A tryptophan sits on the strand by which the target, a 2OG-Fe(II) oxygenase from a Chitinophagaceae bacterium, pairs with a 91-residue minibinder. All structures and binding effects here are computed predictions rather than measurements.

Target, possibly a single domain: MYETGSCYKKHLDQFRNNSSRKYSLIFYLNEDWQENDGGELCIYDGGDVQKILPVTGKSVFFRSDELPHEVLVANRPRLSITGWLKID

Starting binder: SAEEALEELERSMERFLRRVRRVAKRERLKVPDRLVRQFDRVLERVVDFAQREMEKEPEKKKATLHLEIHAGDRVEEQDIIIRNLKALRQQ

Modelled complex:
Amino acid sequence: MYETGSCYKKHLDQFRNNSSRKYSLIFYLNEDWQENDGGELCIYDGGDVQKILPVTGKSVFFRSDELPHEVLVANRPRLSITGWLKID
Amino acid sequence: SAEEALEELERSMERFLRRVRRVAKRERLKVPDRLVRQFDRVLERVVDFAQREMEKEPEKKKATLHLEIHAGDRVEEQDIIIRNLKALRQQ
Repeated sequence: MYETGSCYKKHLDQFRNNSSRKYSLIFYLNEDWQENDGGELCIYDGGDVQKILPVTGKSVFFRSDELPHEVLVANRPRLSITGWLKID
Repeated sequence: SAEEALEELERSMERFLRRVRRVAKRERLKVPDRLVRQFDRVLERVVDFAQREMEKEPEKKKATLHLEIHAGDRVEEQDIIIRNLKALRQQ
């Protein structure tokens, strides 16, 4: 399940064979991020879209090999911690 | 041993938190202590999640959490290894 997530470009991660499940983690460190700064993470879950503004302190964790996602264009540099969890 | 795996995990998490603070200082970014503590709690939740998932799949030996700190064009990274404690305790 997800709360919030990281995104790069709209795509599906391809782990179809013997691959481990893969999750993405983001923690945003951006100070004073405004709505018009952009940089939203969009997670697409069926017909639903979740748009997440990269404001300070927000965290995202989701199954990134199953959920399409993308990061929209930002008008300023972002500061974040990103990563992935893979269970072997 | 499970105890050794847990101690190494804690050291690895502490090491990454120190790296976050070092990067913030080097980049002259305001990252208050409360925010670092908030991230530490997120890490704990991810570790707990990984343990619960590995309990469901007894052949899984570990989970790897790969973390990157992005500050402009600079990236610093670290792996944190989360071993299947239930499996270790049943050896």

The binder's first strand forms backbone hydrogen bonds along target S80 to D88, including that tryptophan, W84, while two helices cover a largely hydrophobic sheet. Each variant makes replacements in the reference, the best binder so far.

True or false: D48→R is predicted to favor binding over the reference? False; binding is about unchanged, and the reference stays. Neither side chain at this second-helix position steadily touches the target, which may explain why reversing the charge matters little.

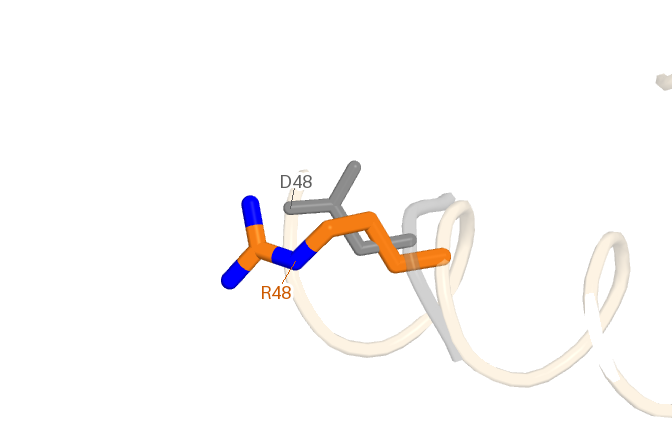
D48→R, old side chain gray and new orange, with no target residue (otherwise blue) near enough to draw. Dashes in these pictures mark polar contacts in a single prediction; only those that persist from model to model count as bonds in the text.

Might F49→L with E68→H make a weaker binder? Not weaker, just equivalent in the prediction, so neither is kept. On the second helix, leucine retains target Y23 and F61 but loses L85, which binder V46 picks up. Strand position 68 bonds to target T82 through its backbone, as either residue can.

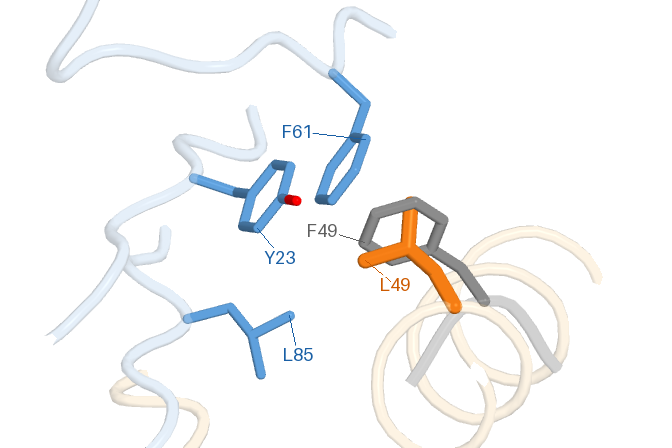
F49→L beside target Y23, F61 and L85.

Does F39→I favor or disfavor predicted binding? It does neither, and phenylalanine stays. Both side chains reach from the second helix to target F27 and I81, suggesting that this patch does not require an aromatic ring.

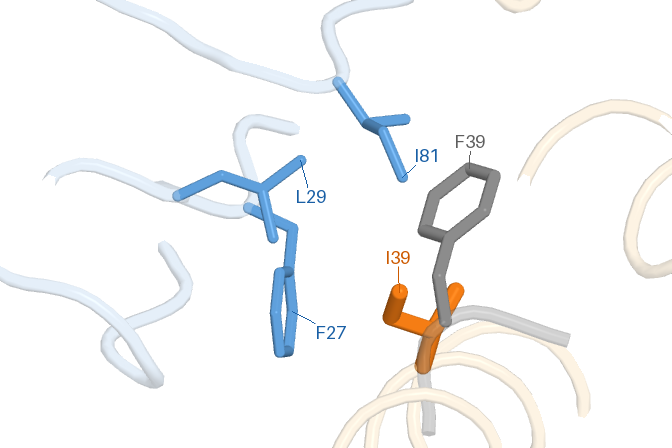
F39→I beside target F27, L29 and I81.

Is it true that V46→L with G72→D improves predicted binding? No; the variant is level with the reference and is set aside. Helix position 46 rests against target L25 and F61 either way. The loop aspartate adds contact with target P77 and hydrogen bonds to R78's backbone, without evident benefit.

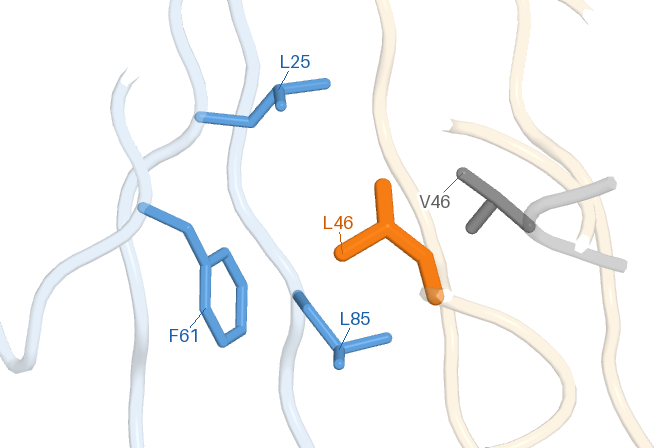
V46→L beside target L25, F61 and L85.

Could you tell whether E59→L weakens binding? Predicted binding is equivalent, and glutamate stays. This loop position only grazes target D88 before and after, so leucine apparently finds little to bury itself against.

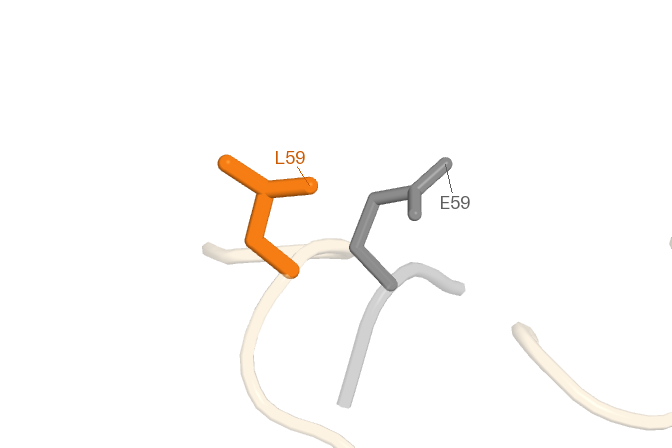
E59→L, with no target residue near enough to draw.

Does A24→L help or hinder binding? It helps in the prediction, and the variant becomes the reference. Alanine on the first helix has no lasting target contact, whereas leucine reaches target L79. Binder I69 also meets target I81, although binder L35 and Q38 lose some packing. The longer side chain plausibly extends the hydrophobic interface.

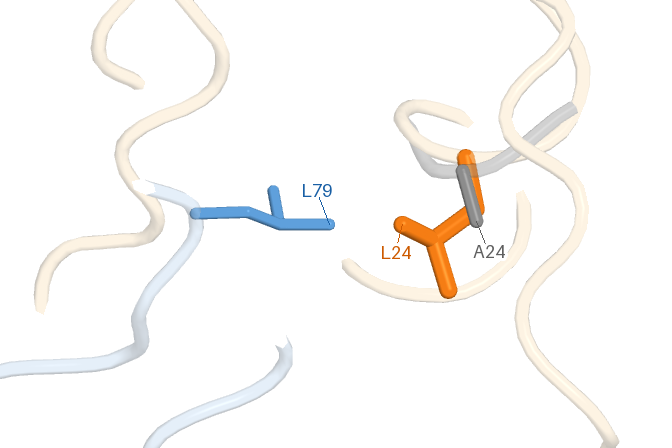
A24→L beside target L79.

True or false: D33→K with T64→R favors predicted binding? True, and both are carried forward. Helix position 33 has no steady target contact either way, and strand position 64 keeps its packing against target W84 and backbone bond to K86. Elsewhere, binder L24 moves from target L79 to target L29, which the binder's own L29 also meets, while binder E27 takes up target L79. The contacts do not clearly explain the gain, and neither replacement can be credited alone.

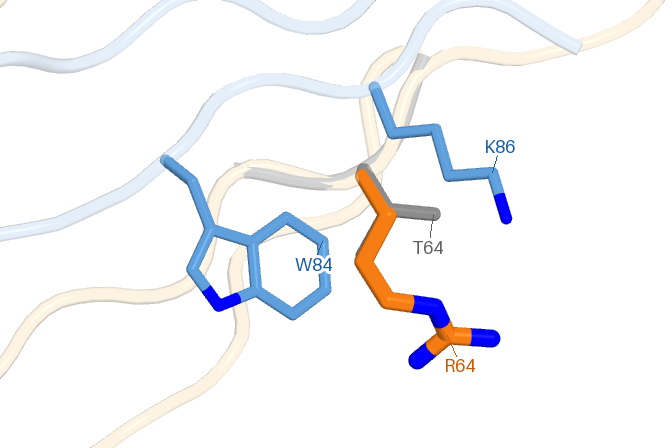
T64→R beside target W84 and K86.

Would K62→E with H70→N make a weaker binder? No, a comparable one by prediction, and the reference stands. These strand positions keep their backbone bonds to target D88 and S80, respectively, and asparagine takes over histidine's hydrogen bond to target T82.

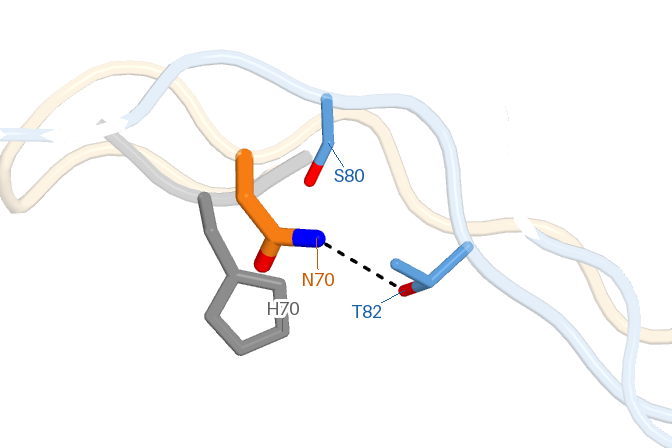
H70→N beside target S80 and T82.

Is L24→F favorable or unfavorable for modelled binding? Neither, so leucine remains. Phenylalanine holds on to target L29 and also reaches I81, suggesting that leucine already supplies enough hydrophobic bulk.

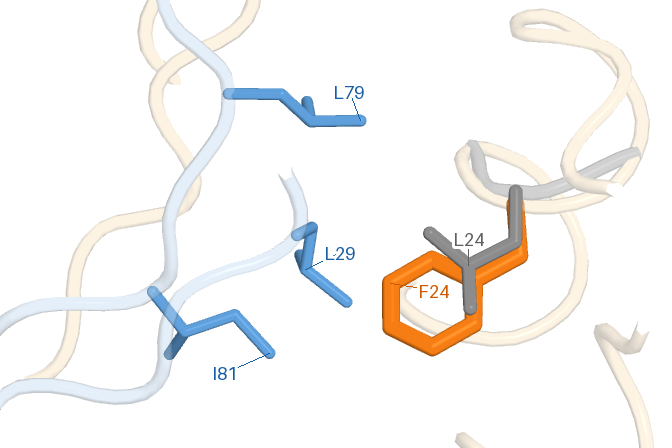
L24→F beside target L29, L79 and I81.

True or false: the binder replacements L29→Y and F39→V together favor binding? False; they are predicted to disfavor it and are dropped. The loop tyrosine keeps leucine's contacts with target L29, E31 and L79 and adds a hydrogen bond to target L29's backbone. However, neighboring binder K30 loses its hold on target E31 and its salt bridge to D32. Valine still touches target F27 and I81, with less bulk. Either the disturbed loop or thinner packing could be responsible.

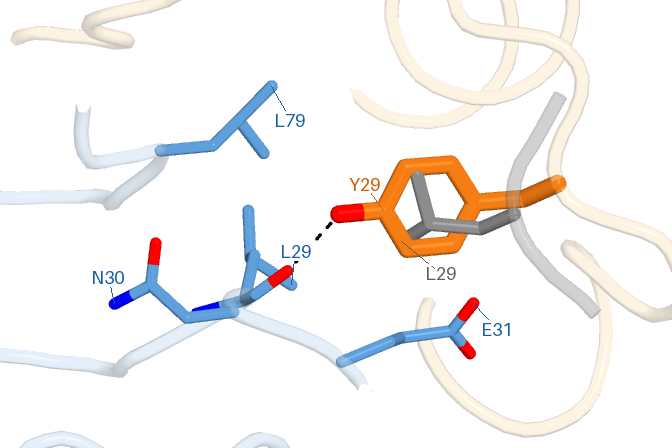
Binder L29→Y beside target L29, N30, E31 and L79.

Might L24→R make this a weaker binder? Yes, weaker by prediction, so leucine stays. Arginine gives up the contact with target L29 and finds no stable substitute, while binder E27 and L29 also lose packing. A charged group seems poorly suited to this hydrophobic patch.

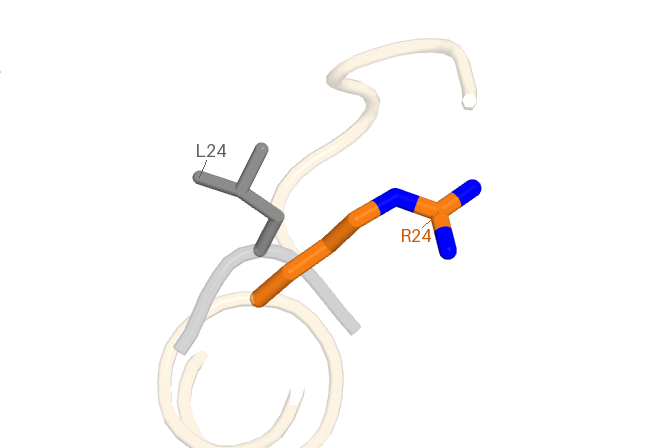
L24→R, with the old binder laid onto the new pose and no target residue near enough to draw.

Does E53→A favor or disfavor computed binding? It does neither and is not kept. This second-helix position loses a salt bridge to target R21 and most of its contact with I87. Binder M54 now meets that isoleucine, perhaps compensating.

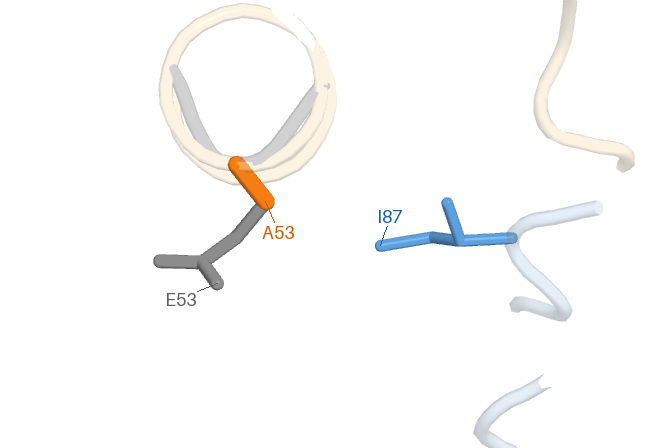
E53→A beside target I87, with the old binder laid onto the new pose.

Is it true that L24→N strengthens predicted binding? No; it weakens it, and the reference holds. Asparagine loses contact with target L29, and binder E27 and L29 again lose packing, though binder R45 gains a salt bridge to target E3. Since asparagine is neutral and near leucine in size, polarity looks like the problem it shares with arginine.

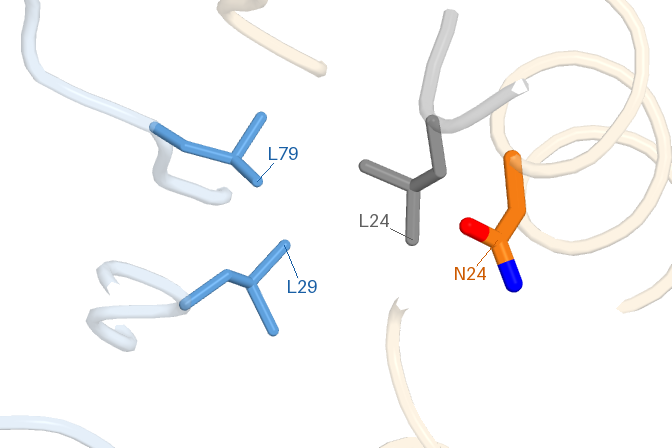
L24→N beside target L29 and L79.

Could V42→I with K62→R weaken binding? Modelled binding is about the same, and neither is retained. On the second helix, isoleucine lies against target F27 and S59 as valine does, while position 62 keeps its backbone bond to target D88.

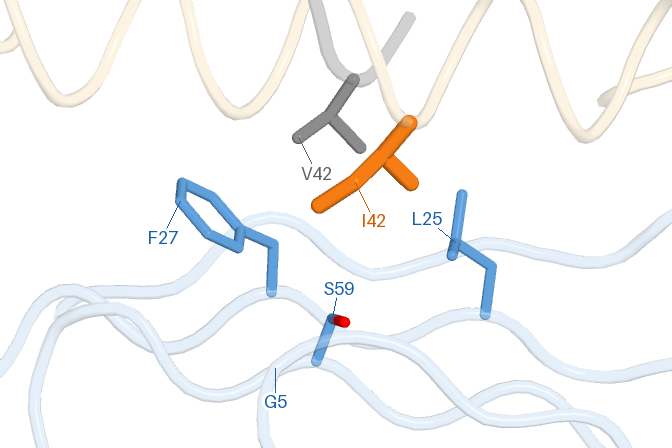
V42→I beside target G5, L25, F27 and S59.

Does L24→K with L65→V help or hinder predicted binding? It hinders it, and both are discarded. Lysine loses target L29, as the other polar replacements do. On the strand, leucine packs against target L85, whereas the shorter valine merely brushes W84 and L85. Both losses may contribute, but their shares cannot be separated.

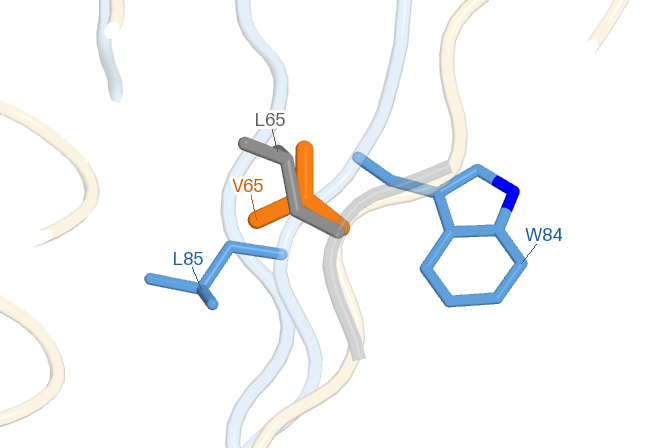
L65→V beside target W84 and L85.

True or false: H66→V with L67→S favors binding? False; predicted binding is far weaker, and the reference stays. Valine preserves histidine's backbone bond and packing with target W84. Position 67 touches the target only lightly, at L25, T82 and G83 before and T82, G83 and W84 after. Yet the pose shifts: binder F16, L24 and E27 lose their packing, and binder K60 and R64 approach the like charges of target R21 and K86. Leucine may brace the strand within the binder, but the local contacts do not establish a cause.

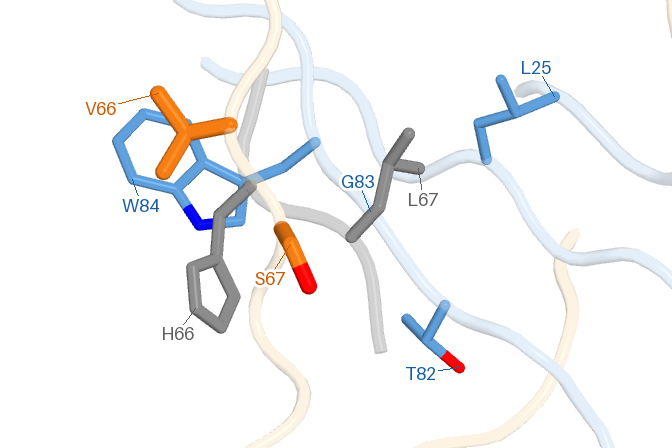
H66→V and L67→S beside target L25, T82, G83 and W84.

The best design overall carries A24→L, D33→K and T64→R and is predicted to bind far better than the start, with a confidently modelled interface.

Final binder: SAEEALEELERSMERFLRRVRRVLKRERLKVPKRLVRQFDRVLERVVDFAQREMEKEPEKKKARLHLEIHAGDRVEEQDIIIRNLKALRQQ

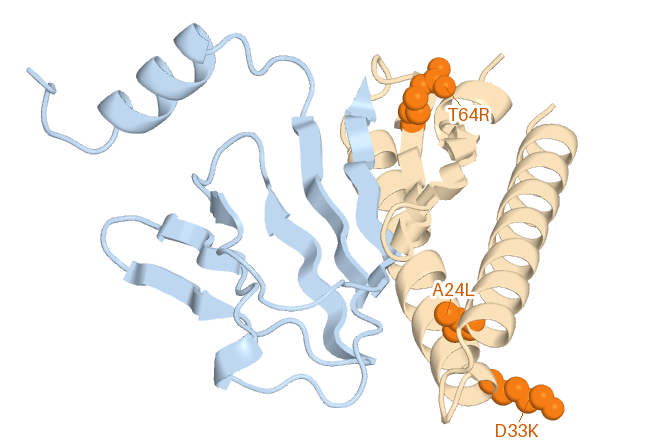
The final complex, target pale blue and binder pale orange, with side chains that differ from the start as orange spheres.

Against this target, the predictions favor a paired strand backed by hydrophobic helices. Binder positions 62, 64, 66, 68 and 70 supply backbone hydrogen bonds that survive the side-chain replacements tried. Nonpolar residues cover the sheet: binder F16, V20 and I69 meet target I81, binder L35, F39 and V42 gather around target F27, and binder V46, F49 and L65 cover target L25, F61 and L85. Conservative hydrophobic replacements at 39, 42, 46 and 49 can be tolerated, without predicted gain.

The clearest preference is for a large hydrophobic side chain, leucine or phenylalanine, at binder position 24, near target L29 and L79. Binder K33 and R64 are favored as a pair, while charge at 48, 53 and 59 seems dispensable. The predictions argue against polar or charged residues at 24. With less certainty about the individual culprit, they also argue against shortening binder L65, combining Y29 with V39, and especially combining V66 with S67.